# Mutating a helical minibinder against restriction endonuclease subunit S

The binder covers a long, largely hydrophobic stripe on a helix of restriction endonuclease subunit S, together with an adjoining patch of loops, strands and shorter helical segments. The target comes from a bacterium of the Terrabacteria group, and the sequence shown may be one domain of the protein.

Target sequence: MNLQKISISYTELPQNWSWVRLNQLCVQDRKIIQPGSHASISLPYLSMEHIESQTGRILRTSSTLVEDEGKSTTFAFNNSHILYGKLRPYLNKVALPDFCGRCTTELIPLLPNPNVSRRYLAWLLRRPETVEFAMKETTGSRMPRANIDKLLLLQVPVPNLIEQQEKLADAMDEQMNSIEHAKKACLEQLTLIDKLLVRLRTDFPLMIE

Starting binder sequence: MSKKEKEFVKEKQELLAELLKQEEELKVTLKNAKKMKKDLGGFAKPFDVDEDIEAVKELSKVFKESIKKVEKILDMF

Modelled complex:
């Protein structure tokens, strides 16, 4: 793969867009919750397994402390944060919590700057070029971790107006949901067709050539 | 036609109807993905819109092949 070819793909922007570094769009907000504290028991806990790859959907909606029991250092988060999964960046886990909680230190809370859409920024973090960039700066052999400071140096394309950012986020969310729906329907129908073919061979063998 | 054959044909007809419905919904999904590509213009690449369009086309191909298989089975009865 040619490194110049990758960088060249972003030379042309639509009118009223700018190339902006991620560190100009957000800051890391690593507020530590110590093991054994009251907050470490009372706040909902999120780990990497609670976040769906690609979509960022939080798969766990209710209380609680079952898996952690307050024994680990965690980061505080709220509904203003993006939670970026630094462990195995290829998993592409970027979540948008709508509640206050605590998370594994593998999820880095990012706080968007004023006039930056949290939803649009999450999509910038999910795009293939961002994932690829994060993978290039990893350490570790089997458990690669992104270097967040270096990740935030990546230049990304941003519409100048927050309204445009929100419209793009709406379109991306709709497209993702439609494709996921179609994928699930496809898998269900393929299963039903396989069962139908088994029944044909079993119940009506003389109908088969 | 036996009771077993009638039940099998009914189940296949219901499956075919659902496949046709899903294939039509996928046409809407493809239309929306193409509209997003047009609205983004030359900037569609960074948002992976071309890959989404290809994914929808591959799903459409799978549904069309599935429809043909079920139609062929129905023709046997």
């Amino acid at each position: 793969m040619n490194l110049q070819k990758i960088s060249i793909s972003y030379t042309e922007l639509p009118q009223n867009w700018s190339w902006v570094r991620l560190n100009q769009l957000c800051v890391q907000d690593r507020k530590i919750i110590q093991p054994g504290s009251h907050a470490s028991i009372s706040l909902p806990y999120l780990s990497m397994e609670h976040i769906e790859s690609q979509t960022g959907r939080i798969l766990r909606t209710s209380s609680t402390l079952v898996e952690d029991e307050g024994k680990s250092t965690t980061f505080a988060f709220n509904n203003s944060h993006i939670l970026y999964g630094k462990l195995r960046p290829y998993l592409n886990k970027v979540a948008l919590p709508d509640f206050c909680g605590r998370c594994t230190t593998e999820l880095i809370p990012l706080l968007p700057n004023p006039n930056v859409s949290r939803r649009y920024l999450a999509w910038l973090l999910r795009r293939p070029e961002t994932v690829e960039f994060a993978m290039k700066e990893t350490t570790g052999s089997r458990m690669p971790r992104a270097n967040i400071d270096k990740l935030l140096l990546l230049q990304v394309p941003v519409p100048n107006l927050i309204e445009q950012q929100e419209k793009l986020a709406d379109a991306m969310d709709e497209q993702m949901n439609s494709i996921e729906h179609a994928k699930k329907a496809c898998l269900e129908q393929l299963t039903l067709i396989d069962k139908l073919l088994v029944r044909l061979r079993t119940d009506f063998p003389l109908m088969i050539e | 036609m036996s009771k077993k054959e009638k039940e099998f044909v009914k189940e296949k007809q219901e499956l075919l109807a659902e496949l046709l419905k899903q294939e039509e919904e996928l046409k809407v999904t493809l239309k929306n993905a193409k509209k997003m590509k047009k609205d983004l213009g030359g900037f569609a690449k960074p948002f992976d819109v071309d890959e989404d369009i290809e994914a929808v086309k591959e799903l459409s191909k799978v549904f069309k092949e599935s429809i043909k298989k079920v139609e062929k089975i129905l023709d046997m009865f």

The binder has 77 residues. Its first and third helices lie along the target's long helix, while its short second helix meets the adjoining patch near target Pro14 and Pro157. All structures and binding outcomes described here are computed predictions, and none is a measurement. Mutations are always in the binder, and each variant is compared with the parent sequence, meaning the best design up to that point.

1. What does Leu19Phe, in the first helix, do to the starting design? Predicted binding is greatly improved. Leucine lies against target Gln189 and Ile193, and phenylalanine keeps both while also reaching target Leu192. Nearby, binder Gln22 gains a hydrogen bond to target Gln189, although binder Leu15 lets go of target Ile193. In this sequence, the larger ring plausibly helps by covering more of the hydrophobic stripe. The variant becomes the parent sequence.

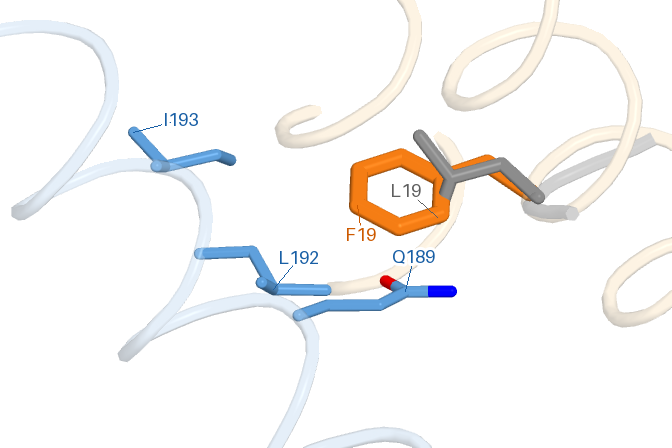
Leu19Phe is shown with the old side chain in gray, the new one in orange, and target Gln189, Leu192 and Ile193 in blue. These views use one predicted model apiece and draw its polar contacts as dashes; some don't hold up in repeat predictions, and the text doesn't count them.

2. How do Asn32Ser and Ala33Leu in the first helix fare with Val70Met in the third? The combination is predicted to be deleterious. Binder positions 32 and 33 originally just graze target Gln175; serine loses that touch, while leucine settles against it. Methionine makes fuller contact than valine with target Ile193 and Leu196, but binder Ile73 loses target Leu200. These contacts do not clearly explain the decline, and the parent sequence is kept.

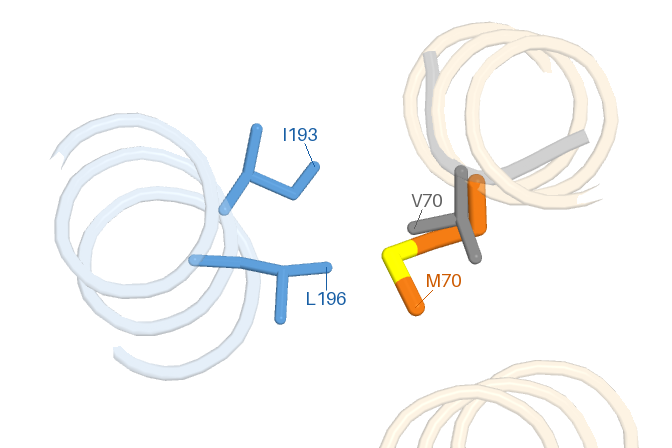
Val70Met is shown beside target Ile193 and Leu196.

3. What follows from Gln22Tyr alone, in the first helix? It is expected to reduce affinity sharply. Glutamine rests on target Ala185 and hydrogen-bonds to target Gln189. The tyrosine variant cannot be placed reliably on the target, so its contacts are unknown. A reasonable inference is that a bulky, rigid ring fits poorly where the helices run close together. The parent sequence retains Gln22.

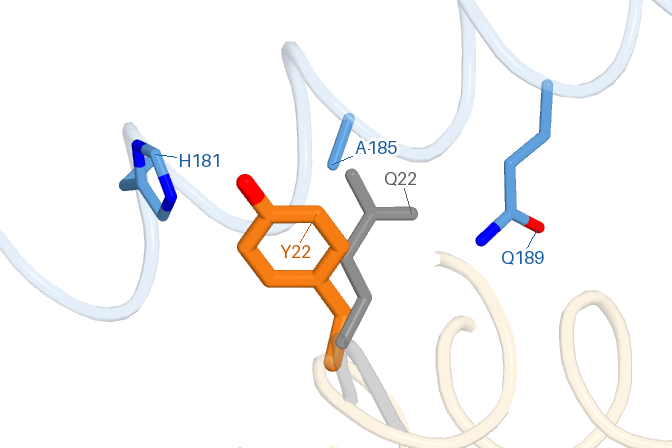
Gln22Tyr is shown near target His181, Ala185 and Gln189, with the variant laid onto the parent sequence's pose.

4. What happens when Phe43Tyr in the second helix joins Asp52Phe and Phe63Asn in the third? The predicted effect is negative. Binder position 43 trades target Glu12, Leu13 and Pro14 for target Trp17, and position 52 adds target Gln175 to its contact with target Ile179. Binder Asn63 hydrogen-bonds to target Gln189 but gives up the ring's packing across target Ala182, Ala185, Cys186 and Gln189. Lost nonpolar cover may be the cost, though no single mutation can be blamed. None is carried forward.

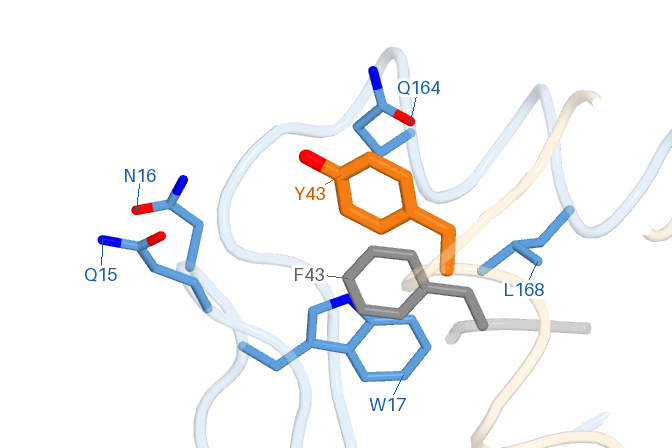
Phe43Tyr is shown near target Trp17, Gln164 and Leu168, with the old binder laid onto the new pose.

5. Where do Phe19Leu, Pro46Tyr and Val56Ile, one in each helix, leave the design? Predicted binding is reduced. Binder Leu19 keeps only target Gln189, and the hydrogen bond from binder Gln22 disappears. Where proline touched target Arg127, tyrosine instead lies on target Trp19 and hydrogen-bonds to target Ser9. Isoleucine meets target Ile179, as valine did. Given the first variant, losing the ring at position 19 is a likely contributor. The parent sequence stands.

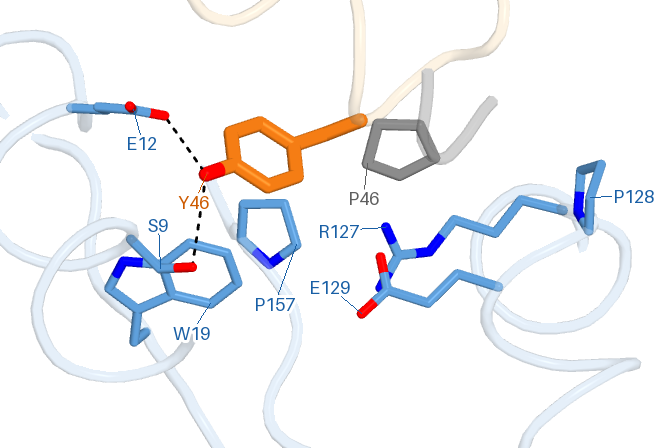
Pro46Tyr is shown among target residues including Ser9, Trp19, Arg127 and Pro157.

6. What is the effect of Phe8Ser, early in the first helix? It is predicted to be strongly deleterious. The phenylalanine sits among target Leu196, Arg199, Leu200 and Phe204, and with serine no dependable bound arrangement emerges. A small polar side chain cannot fill that mostly oily site, which suggests that the ring anchors this end of the interface. Binder Phe8 stays.

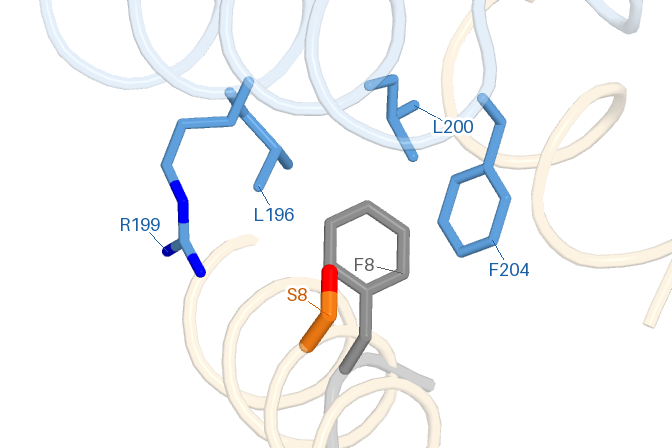
Phe8Ser is shown with target Leu196, Arg199, Leu200 and Phe204.

7. How does the design respond to Phe19Leu with Asp48Gly, in the loop after the second helix, and Met76Lys, late in the third? The set is expected to reduce affinity. Binder position 19 again loses target Leu192 and Ile193, and glycine only brushes target Pro128, on which aspartate rested. Lysine keeps methionine's contact with target Met207 and hydrogen-bonds to its backbone, but leaves target Leu200. The new polar contact may not repay the lost hydrophobic packing. The variant is set aside.

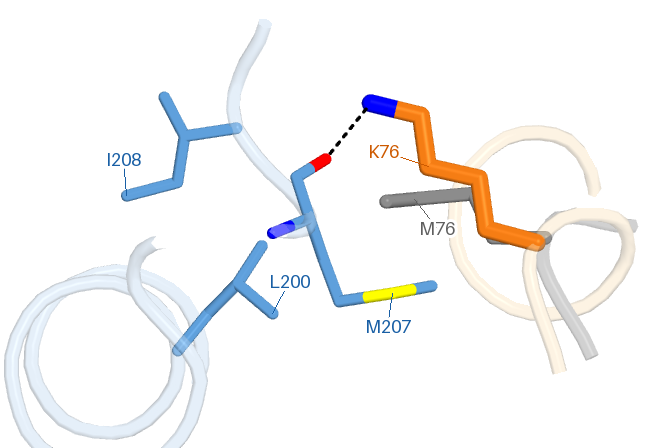
Met76Lys is shown beside target Leu200, Met207 and Ile208.

8. What comes of Lys12Ala in the first helix together with Phe43Leu and Pro46Tyr in the second? The combination is predicted to be beneficial. Alanine still touches target Leu196 and removes a positive charge from beside target Arg199. Binder Leu43 leaves target Glu12, keeps target Leu13 and Pro14, and adds target Trp17 and Pro157. Binder Tyr46 extends proline's contact with target Arg127 into hydrogen bonding and also lies against target Trp19 and Pro157. Less repulsion and a closer fit on the patch could both contribute, but their shares cannot be separated. All three mutations enter the parent sequence.

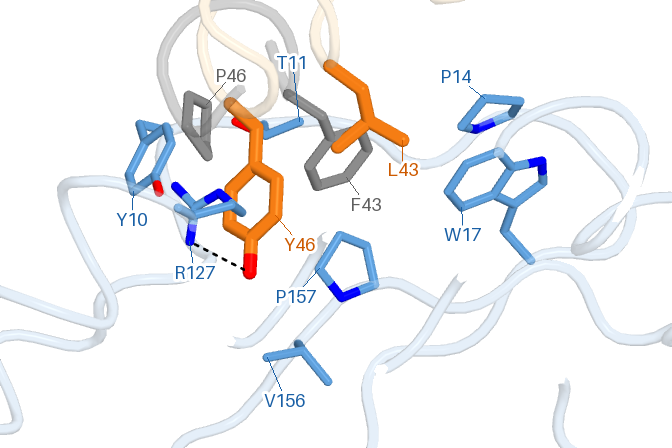
Phe43Leu and Pro46Tyr are shown with target residues including Pro14, Trp17, Arg127 and Pro157.

9. What do Phe19Leu and Asp48Gly do now, alongside Val62Ile in the third helix? Predicted binding is essentially unchanged. Binder position 19 gives up target Leu192 and Ile193, and glycine loses target Pro128. Meanwhile, isoleucine adds target Leu190 to valine's contact with target Cys186, and binder Leu15 picks up target Gln189 and Ile193. Gains and losses may balance, or each may matter little. The parent sequence is retained.

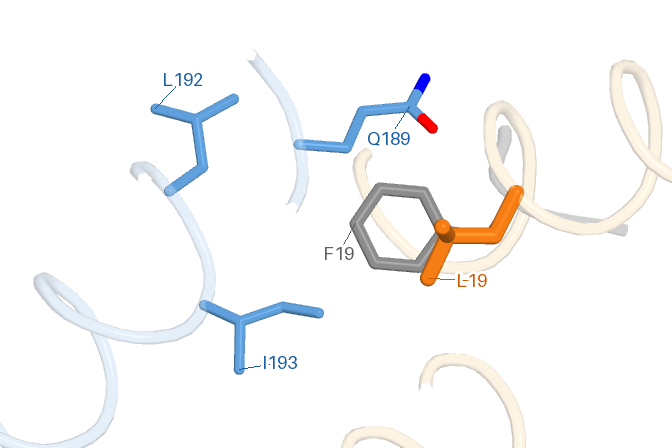
Phe19Leu is shown against target Gln189, Leu192 and Ile193.

10. How about Ala33Leu and Lys35Glu in the first helix, with Tyr46Phe in the second? They are predicted to be neutral overall. Leucine again rests on target Gln175, while binder position 35 has no lasting target contact with either charge. Binder Phe46 loses the hydrogen bonds to target Arg127 and the contact with target Trp19, but lies among target Ile8, Leu124, Arg127, Glu129 and Pro157. Binder Asp48 gains a salt bridge to target Arg127, so the tyrosine hydroxyl may be dispensable here. These mutations are not adopted.

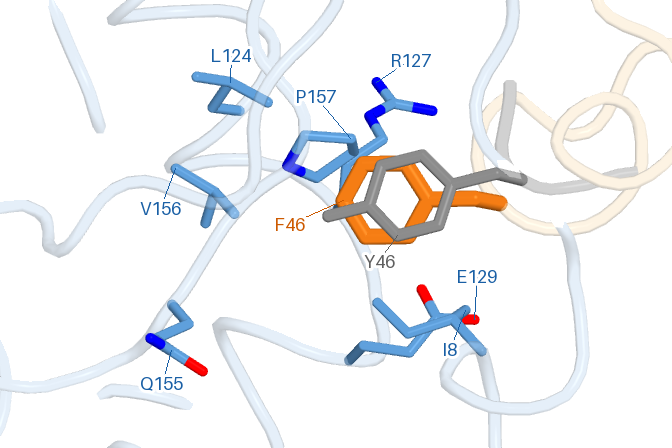
Tyr46Phe is shown among target residues including Ile8, Leu124, Arg127, Glu129 and Pro157.

11. What does Phe19Leu do by itself in the current parent sequence? Predicted affinity stays about the same. Leucine loses target Leu192 and Ile193, while binder Leu15 shifts from target Leu196 to target Gln189 and Ile193. Binder Gln22 moves its hydrogen bond from target Gln189 to target His181. The contrast with the first variant suggests that the ring's value depends on the rest of the binder, perhaps because the mutations of variant 8 supply enough support elsewhere. The parent sequence keeps Phe19.

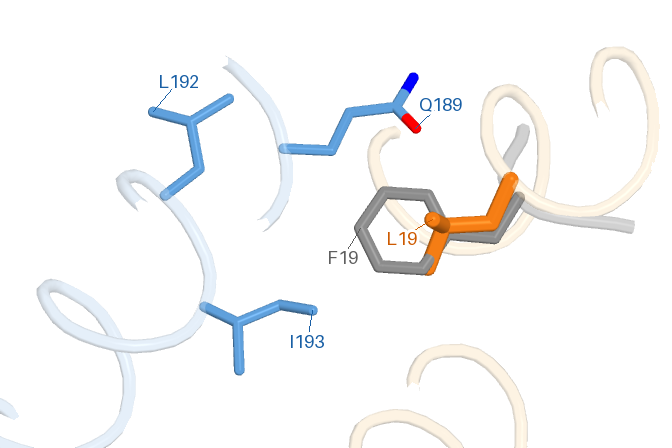
Phe19Leu is shown next to target Gln189, Leu192 and Ile193.

12. What results from Phe47Val in the second helix, Ile73Leu in the third and Phe77Trp at the chain's end? The predicted effect is negative. Binder Phe47 spans target Trp17, Tyr120, Leu124, Leu168 and Met172, whereas valine reaches only target Trp123 and Met172. Binder positions 73 and 77 both lose target Leu200. An underfilled pocket around position 47 is a plausible cause, although thinner packing at the other end could matter too. The parent sequence remains as it is.

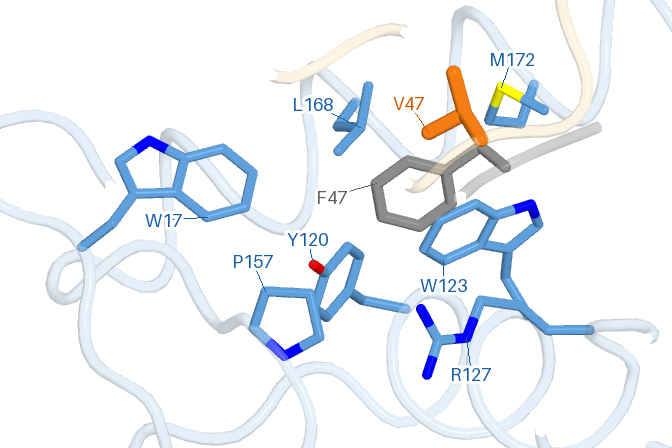
Phe47Val is shown with target residues including Trp17, Tyr120, Trp123, Leu168 and Met172.

13. How does Phe19Leu combine with Gln22Asn and with Gly42Pro, in the loop before the second helix? The variant is predicted to be neutral. Leucine again touches only target Gln189, asparagine preserves glutamine's hydrogen bond to that residue, and proline reaches target Thr11 where glycine had no stable contact. Binder position 22 thus appears to accept a smaller amide far more readily than tyrosine. Nothing is carried forward.

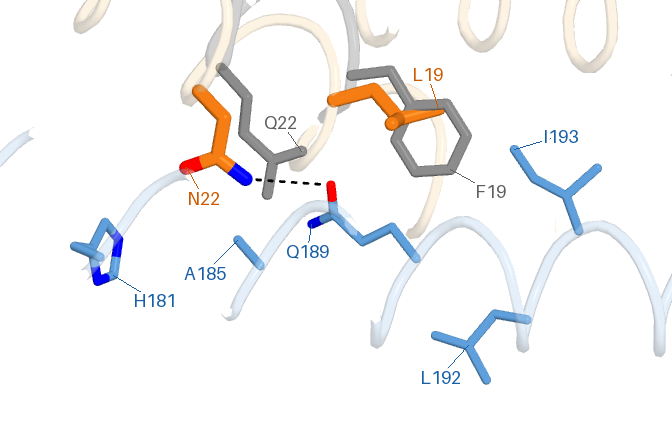
Phe19Leu and Gln22Asn are shown with target His181, Ala185, Gln189, Leu192 and Ile193.

14. What happens with Val62Asn and Phe63Tyr in the third helix, plus Phe77Thr? Predicted binding is about unchanged. Asparagine touches target Cys186, as valine did. Tyrosine keeps the ring against target Cys186 and Gln189, and replaces packing on target Ala182 with a hydrogen bond to its backbone. Threonine loses target Leu200 and Phe204 and only skims target Met207, which binder Glu5 now contacts. The terminal ring may be dispensable, or the other changes may offset its loss. The parent sequence is kept.

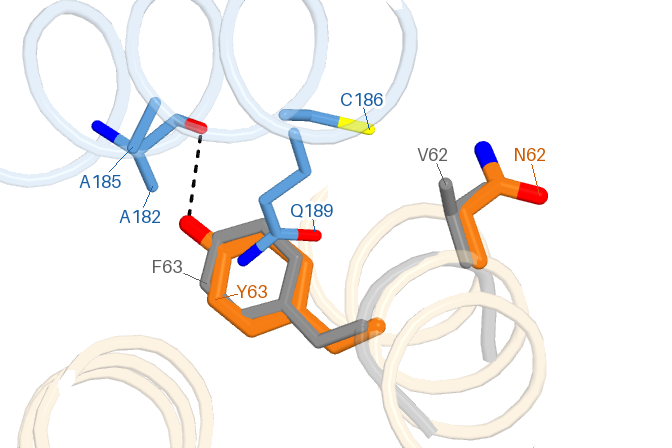
Phe63Tyr and Val62Asn are shown beside target Ala182, Ala185, Cys186 and Gln189.

15. What do Leu15Ile and Phe19Leu in the first helix do together with the loop mutation Asp48Glu? They are expected to enhance affinity. Isoleucine keeps target Leu192 and Leu196 and adds target Ile193, covering what binder position 19 gives up. Glutamate, one carbon longer than aspartate, stays on target Pro128 and forms a salt bridge with target Arg127, while binder Tyr46 loses its hydrogen bonds to that arginine. Since Phe19Leu alone is predicted to be neutral here, the gain probably involves one or both of the other mutations. All three are kept.

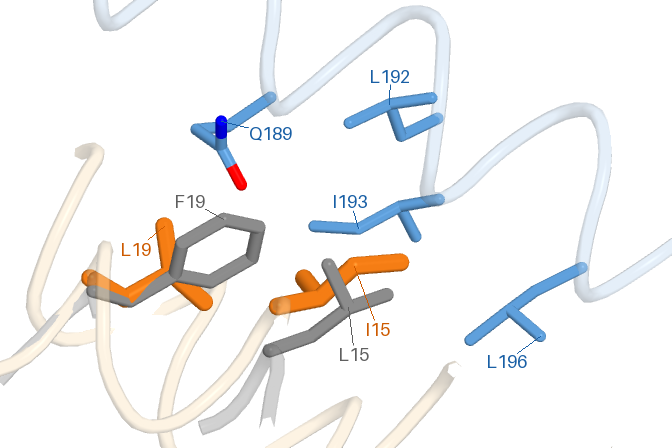
Leu15Ile and Phe19Leu are shown with target Gln189, Leu192, Ile193 and Leu196.

Variant 15 is the best design overall, with a confidently modelled interface and predicted binding far better than that of the start. It carries Lys12Ala, Leu15Ile, Phe43Leu, Pro46Tyr and Asp48Glu, with position 19 back at its original leucine.

Final binder sequence: MSKKEKEFVKEAQEILAELLKQEEELKVTLKNAKKMKKDLGGLAKYFEVDEDIEAVKELSKVFKESIKKVEKILDMF

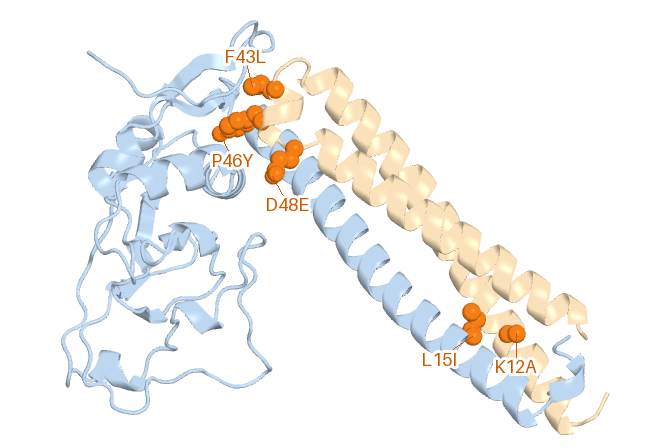
The whole final complex is shown with the target in pale blue, the binder in pale orange and the side chains that differ from the start as orange spheres.

The predictions favor hydrophobic cover along the target's long helix. Binder Phe8 appears to anchor one end, among target Leu196, Leu200 and Phe204. Beside it, the best design has an uncharged Ala12 near target Arg199, and salt bridges from binder Lys4 and Glu11 to target Asp203 and Arg199, respectively. Target Leu192 and Ile193 can be covered by binder Phe19 or, in the final setting, by Ile15. Farther along, the predictions favor a modest amide at binder position 22 and, less certainly, an aromatic ring at 63.

On the adjoining patch, the favored arrangement is leucine at binder position 43, aromatic rings at 46 and 47, and a glutamate at 48 that reaches target Arg127, though these preferences all come from combined mutations. The clearest things to avoid are a small polar residue such as serine at position 8 and a bulky ring such as tyrosine at 22. More tentatively, the predictions also disfavor shrinking the rings at 47 and 63.